The starting design is a 75-residue helical minibinder directed at bacterial 50S ribosomal protein L30.

Target: MELRRGRRRRVASKKLKLQLTRSLIGLSPKQEATVRALGLRHINQVVVHEDTATIRGMIAKVPHVLRVNHEA

Starting design: SLSAFFASLSKEELDEAMTRLSEMFISLVREGLRSGLLSKRQAKMFDRLFNKYGNDPEAAFDIVMGLESTIRRNQ

Co-folded model of the target and the binder:
Amino acid sequence: MELRRGRRRRVASKKLKLQLTRSLIGLSPKQEATVRALGLRHINQVVVHEDTATIRGMIAKVPHVLRVNHEA
Amino acid sequence: SLSAFFASLSKEELDEAMTRLSEMFISLVREGLRSGLLSKRQAKMFDRLFNKYGNDPEAAFDIVMGLESTIRRNQ
């Protein structure tokens, strides 16, 4: 029972892999700041972040220029 | 050559070069549009080229240089 709980805790360490798929030209200054705060500086650049509410909130502001995958 | 130059870079150096090319591209498009030296149609064309080919360092360099040349010609 408790071992099942420990195995579920391993899943809680999942991370998000973010890729910038378009240039920043069409973004508002606020959206551009969000992309840069995620650590994305050029097209096709990939960064990895912890899967947190803060990171997901930032992604939600610019979903059309990001590709999001879960990293094991 | 340009190809040899980019091939000689470390991953960190290549990432920094790509960052600088991206910053130059964005700055040139925005300034060109603000100044009237780059039309909206030209800006769309260069943006499409950069989105499609800009992950290749040589192509990114060529696009930025072509954009700069276009703006300079219109001054």

All structures and binding outcomes here come from computation, not experiment. Residues belong to the binder unless marked as the target's.

Helix 2 supplies most of the interface. D15, M18 and S22 meet target H42, while E16 and T19 engage target R41. F25, I26 and V29 gather around target I25, and R30 pairs with target E32. On helix 3, D47 and N51 hydrogen-bond to target S23. Each step is compared with the reference, the best design so far, initially this one.

## Step 1

What does T19S/R30V/G54A do?

Prediction: A large loss, with no reliable pose. Valine cannot reproduce R30's salt bridge to target E32 or its hydrogen bond to the backbone of target L24. That is a plausible cause, though T19S and the loop mutation G54A may contribute.

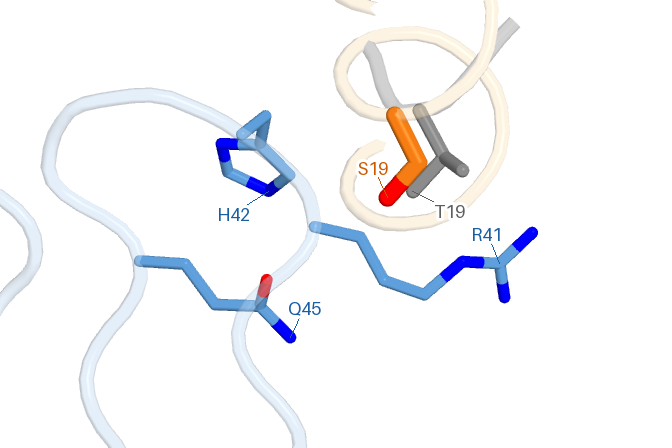
T19S beside target R41, H42 and Q45, with the old side chain gray, the new one orange and target residues blue. These views use one predicted model apiece and draw its polar contacts as dashes; a bond that most other predictions lack is treated as absent in the text.

## Step 2

How does E16Q/F25D/D47Y fare?

Prediction: It is expected to hurt badly. Its placement is uncertain, but the old contacts suggest why. E16Q removes a charge paired with target R41, F25D puts a charge against hydrophobic target I25, and D47Y replaces the carboxylate bonded to target S23.

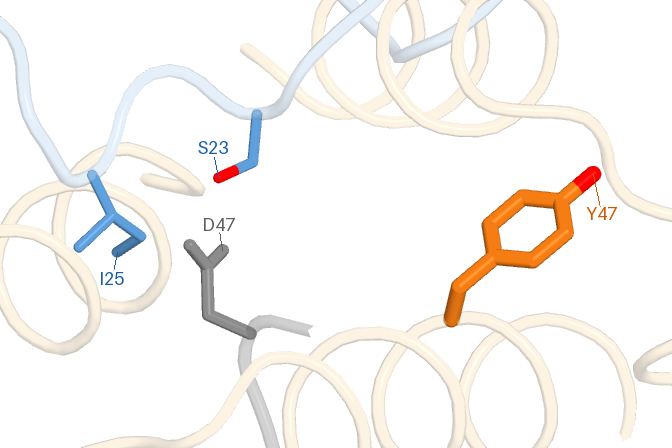
D47Y overlaid on the reference pose, with target S23 and I25.

## Step 3

What follows from F50L/N51F in helix 3?

Prediction: Binding is expected to weaken, and no clear pose emerges. F50 only grazes target I43, whereas N51 rests against it and hydrogen-bonds to the backbone of target S23. A phenylalanine side chain cannot make that bond, which may explain the loss.

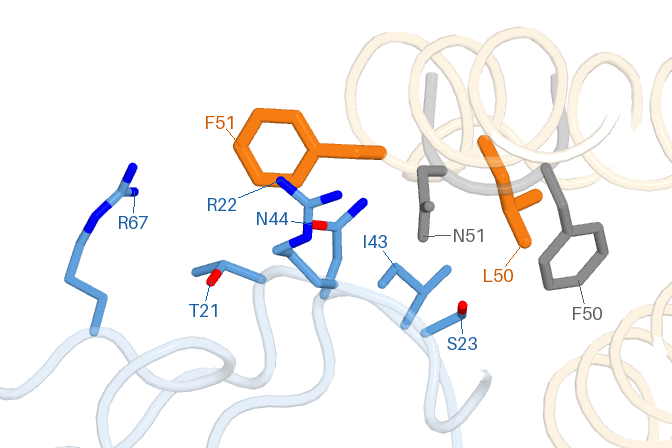
F50L/N51F near target R22, S23, I43 and N44.

## Step 4

What about D15Y/I26V/N51F?

Prediction: A large predicted loss, without a dependable pose. N51's polar group goes again, D15's hydrogen bond to target H42 is put at risk, and I26 shrinks beside target L24 and I25. Their effects cannot be separated.

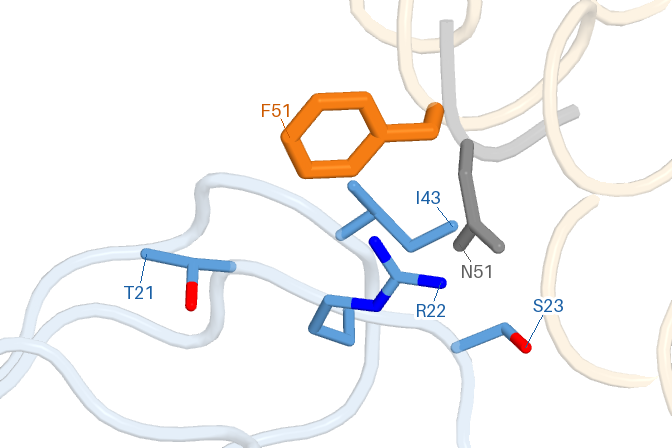
N51F with target R22, S23 and I43.

## Step 5

Does F5Y/E68R change anything?

Prediction: Binding is expected to stay about level, so the reference stands. These positions, in helices 1 and 4, make no lasting target contact before or after mutation.

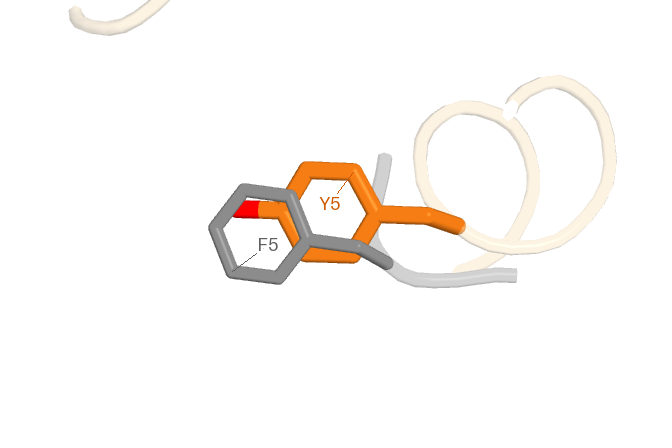
F5Y, with no target residue near enough to draw.

## Step 6

How does T19S/I26V/L37R compare?

Prediction: Essentially a tie, and the mutations are not kept. S19 still lies against target R41 but loses T19's hydrogen bond. Meanwhile S22 bonds to that arginine's backbone and E23 forms a salt bridge with it. V26 retains target I25 but loses target L24, and loop position 37 stays out of steady contact. The changes may cancel.

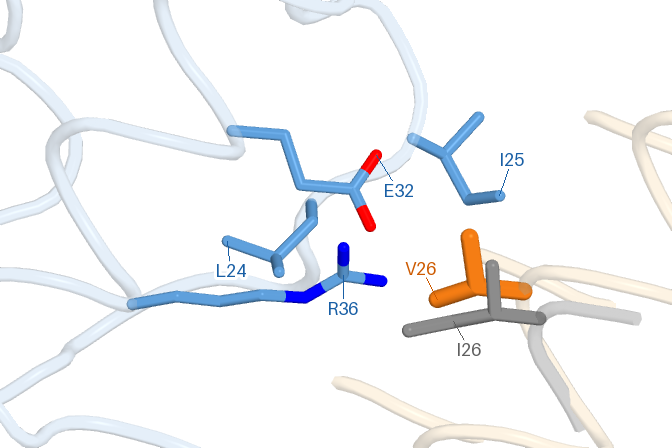
I26V among target L24, I25, E32 and R36.

## Step 7

What happens with F25L/I26V/V29L?

Prediction: The design is predicted to bind much more weakly and cannot be placed reliably. All three original residues touch target I25. Since I26V is tolerated in step 6, suspicion falls on F25L, V29L or the combination. Shape seems to matter here as well as hydrophobicity.

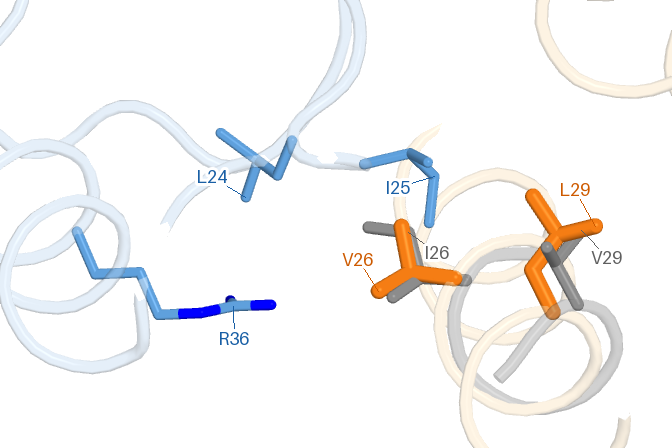
I26V/V29L beside target L24, I25 and R36.

## Step 8

Where does D15E/I26W lead?

Prediction: To a predicted loss, with the pose unresolved. Tryptophan may be too bulky for I26's place against target L24 and I25, and the longer glutamate may misalign the hydrogen bond to target H42.

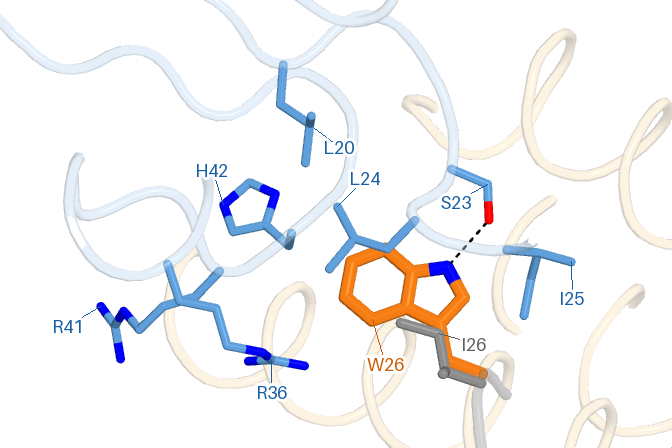
I26W with target L24, I25, R36 and R41.

## Step 9

What is the effect of T19Q/V29F/N51V?

Prediction: It is expected to hurt greatly. With no trustworthy pose, the reasons are tentative. Glutamine may fit poorly against target R41, phenylalanine may crowd target I25, and valine lacks the amide that bonds to the backbone of target S23.

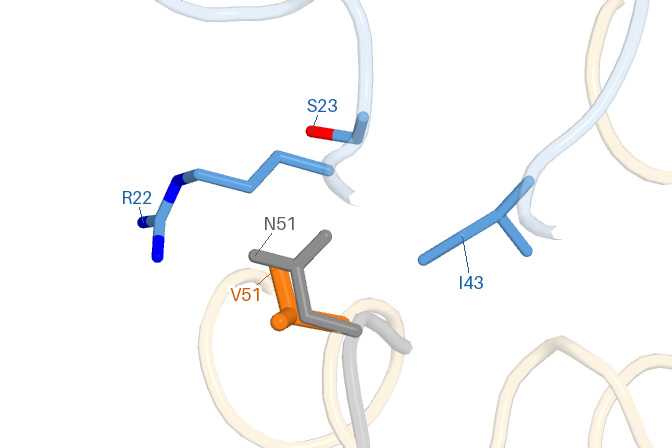
N51V superimposed on the reference pose, near target R22, S23 and I43.

## Step 10

How does binding respond to D15P/S22V/F25I?

Prediction: A steep predicted loss, with no settled arrangement. Proline removes a hydrogen-bonding partner for target H42 and may distort helix 2. S22V adds bulk by the same histidine, while F25I takes the aromatic ring away from target I25.

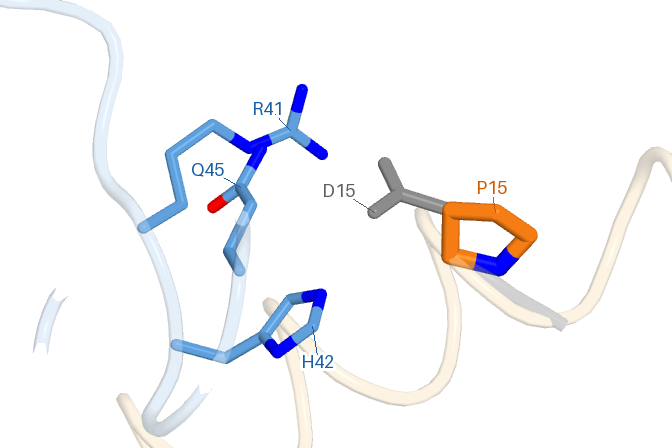
D15P placed on the reference pose, with target R41, H42 and Q45.

## Step 11

What does T19S/M24R/R30K do?

Prediction: This design is predicted to bind much more tightly and becomes the reference. K30 keeps the salt bridge to target E32, though it gives up the bond to the backbone of target L24. S19 rests on target R41 without T19's hydrogen bond, while S22 gains a bond to that arginine's backbone and E23 a salt bridge to it. F50 now settles against target I43, and R24 makes no steady contact.

The S22 and E23 contacts also appear in step 6, suggesting that T19S permits them. That step is a tie, however, and no single mutation can be credited here.

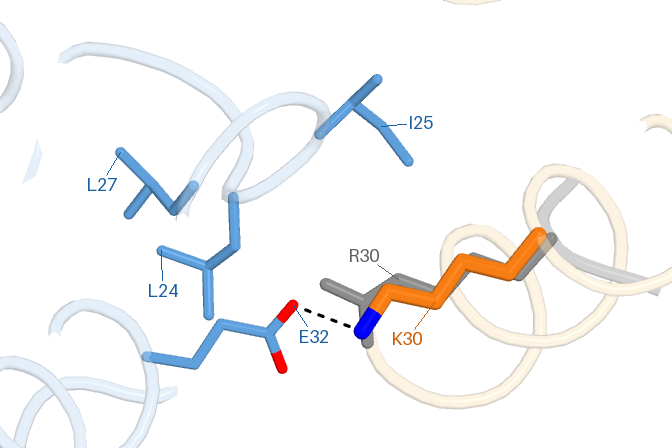
R30K near target L24, I25, L27 and E32.

## Step 12

How does D15M/K30E fare?

Prediction: A large loss is expected, and the pose becomes uncertain. D15 only brushes target H42 in this reference, so the likelier cause is K30E, which turns attraction to target E32 into potential repulsion. Step 1 also fits a need for positive charge here.

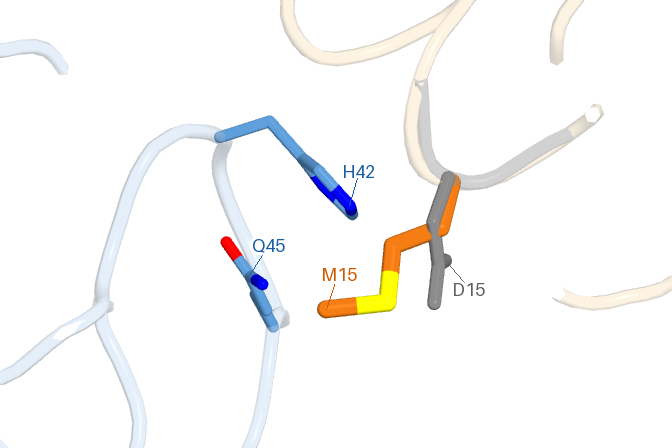
D15M overlaid on the reference pose, beside target H42 and Q45.

## Step 13

What comes of S22D/V29N/D47E?

Prediction: Much weaker predicted binding, with no convincing pose. S22D adds charge where serine bonds to the backbone of target R41, V29N puts a polar group by target I25, and D47E lengthens the side chain bonded to target S23. Any of these could disturb the fit.

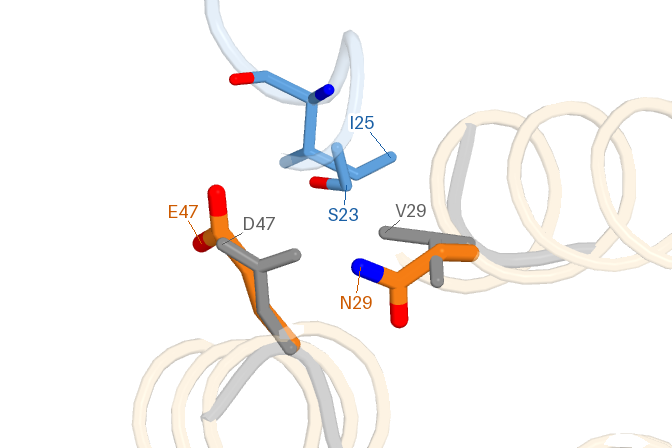
V29N/D47E laid over the reference pose, with target S23 and I25.

## Step 14

And S19E/V29F?

Prediction: The pair is expected to hurt severely, leaving no reliable placement. Glutamate might seem suited to target R41, but it is larger than the serine resting there. V29F also features in step 9's loss, consistent with crowding at target I25, although it is never tested alone.

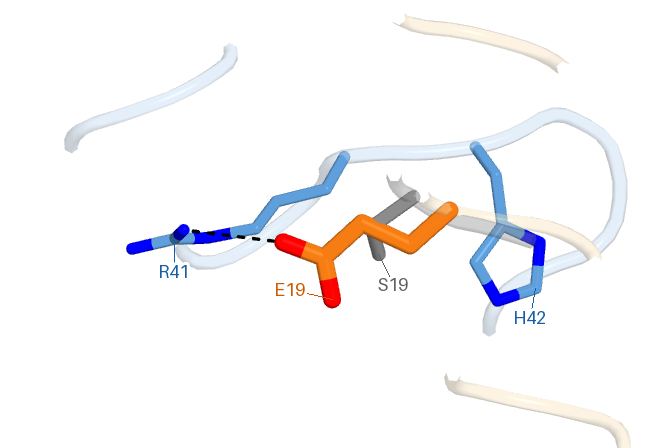
S19E next to target R41 and H42.

## Step 15

What happens with E23D/D56S?

Prediction: A predicted gain, and both mutations join the reference. Like E23, D23 forms salt bridges with target R36 and R41, while loop position 56 has no steady contact either way. The shorter aspartate may sacrifice less flexibility on binding, but the contacts alone do not explain the gain.

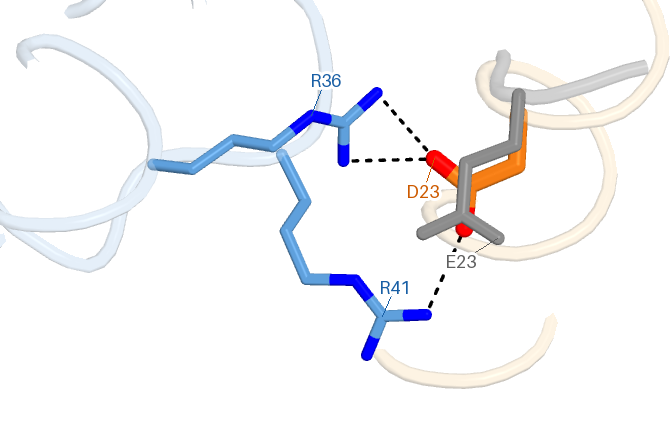
E23D with target R36 and R41.

## Step 16

How does A43V/A60Q/E68R compare?

Prediction: It is expected to help, and all three are kept. V43 in helix 3 lightly touches target I25, Q60 in helix 4 grazes target I43, and R68 makes no lasting contact. N51 shifts its packing from target R22 to target I43, and N55 trades packing for a hydrogen bond with target N44. These small adjustments may add up.

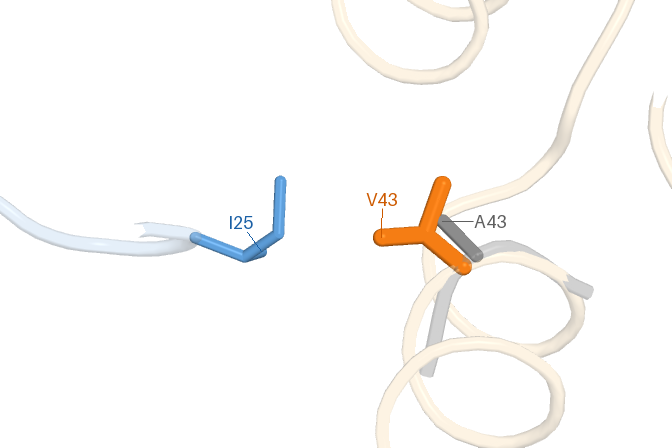
A43V beside target I25.

## The final design

The best design carries T19S/E23D/M24R/R30K/A43V/D56S/A60Q/E68R, from steps 11, 15 and 16. It has a confidently modelled interface and is predicted to bind far more tightly than the start.

Final design: SLSAFFASLSKEELDEAMSRLSDRFISLVKEGLRSGLLSKRQVKMFDRLFNKYGNSPEAQFDIVMGLRSTIRRNQ

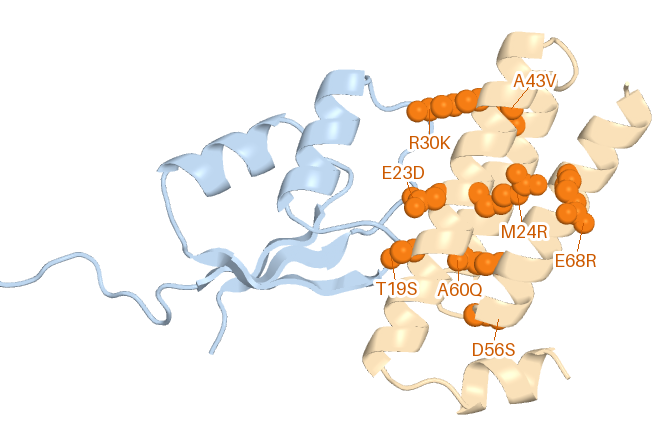
The final complex, with the target pale blue, the binder pale orange and mutated side chains as orange spheres.

## What does this target want from a binder?

The predictions favor a closely fitted hydrophobic patch around target I25, made by F25, I26 and V29. They also favor complementary charges along helix 2: acids at 16 and 23 for target R41, with D23 also reaching target R36, and a positive residue at 30 for target E32.

Small hydroxyl-bearing residues at 19 and 22 suit the loop holding target R41 and H42, where D15 and M18 also meet the histidine. Short polar side chains at 47, 51 and 55 supply hydrogen bonds to target S23 and N44, while F50 covers target I43.

The predictions argue against removing the positive charge at 30, replacing F25, enlarging 26 or 29, making the hydrophobic patch polar, or making 51 hydrophobic. Each of these cautions is an inference from mutations made in combination.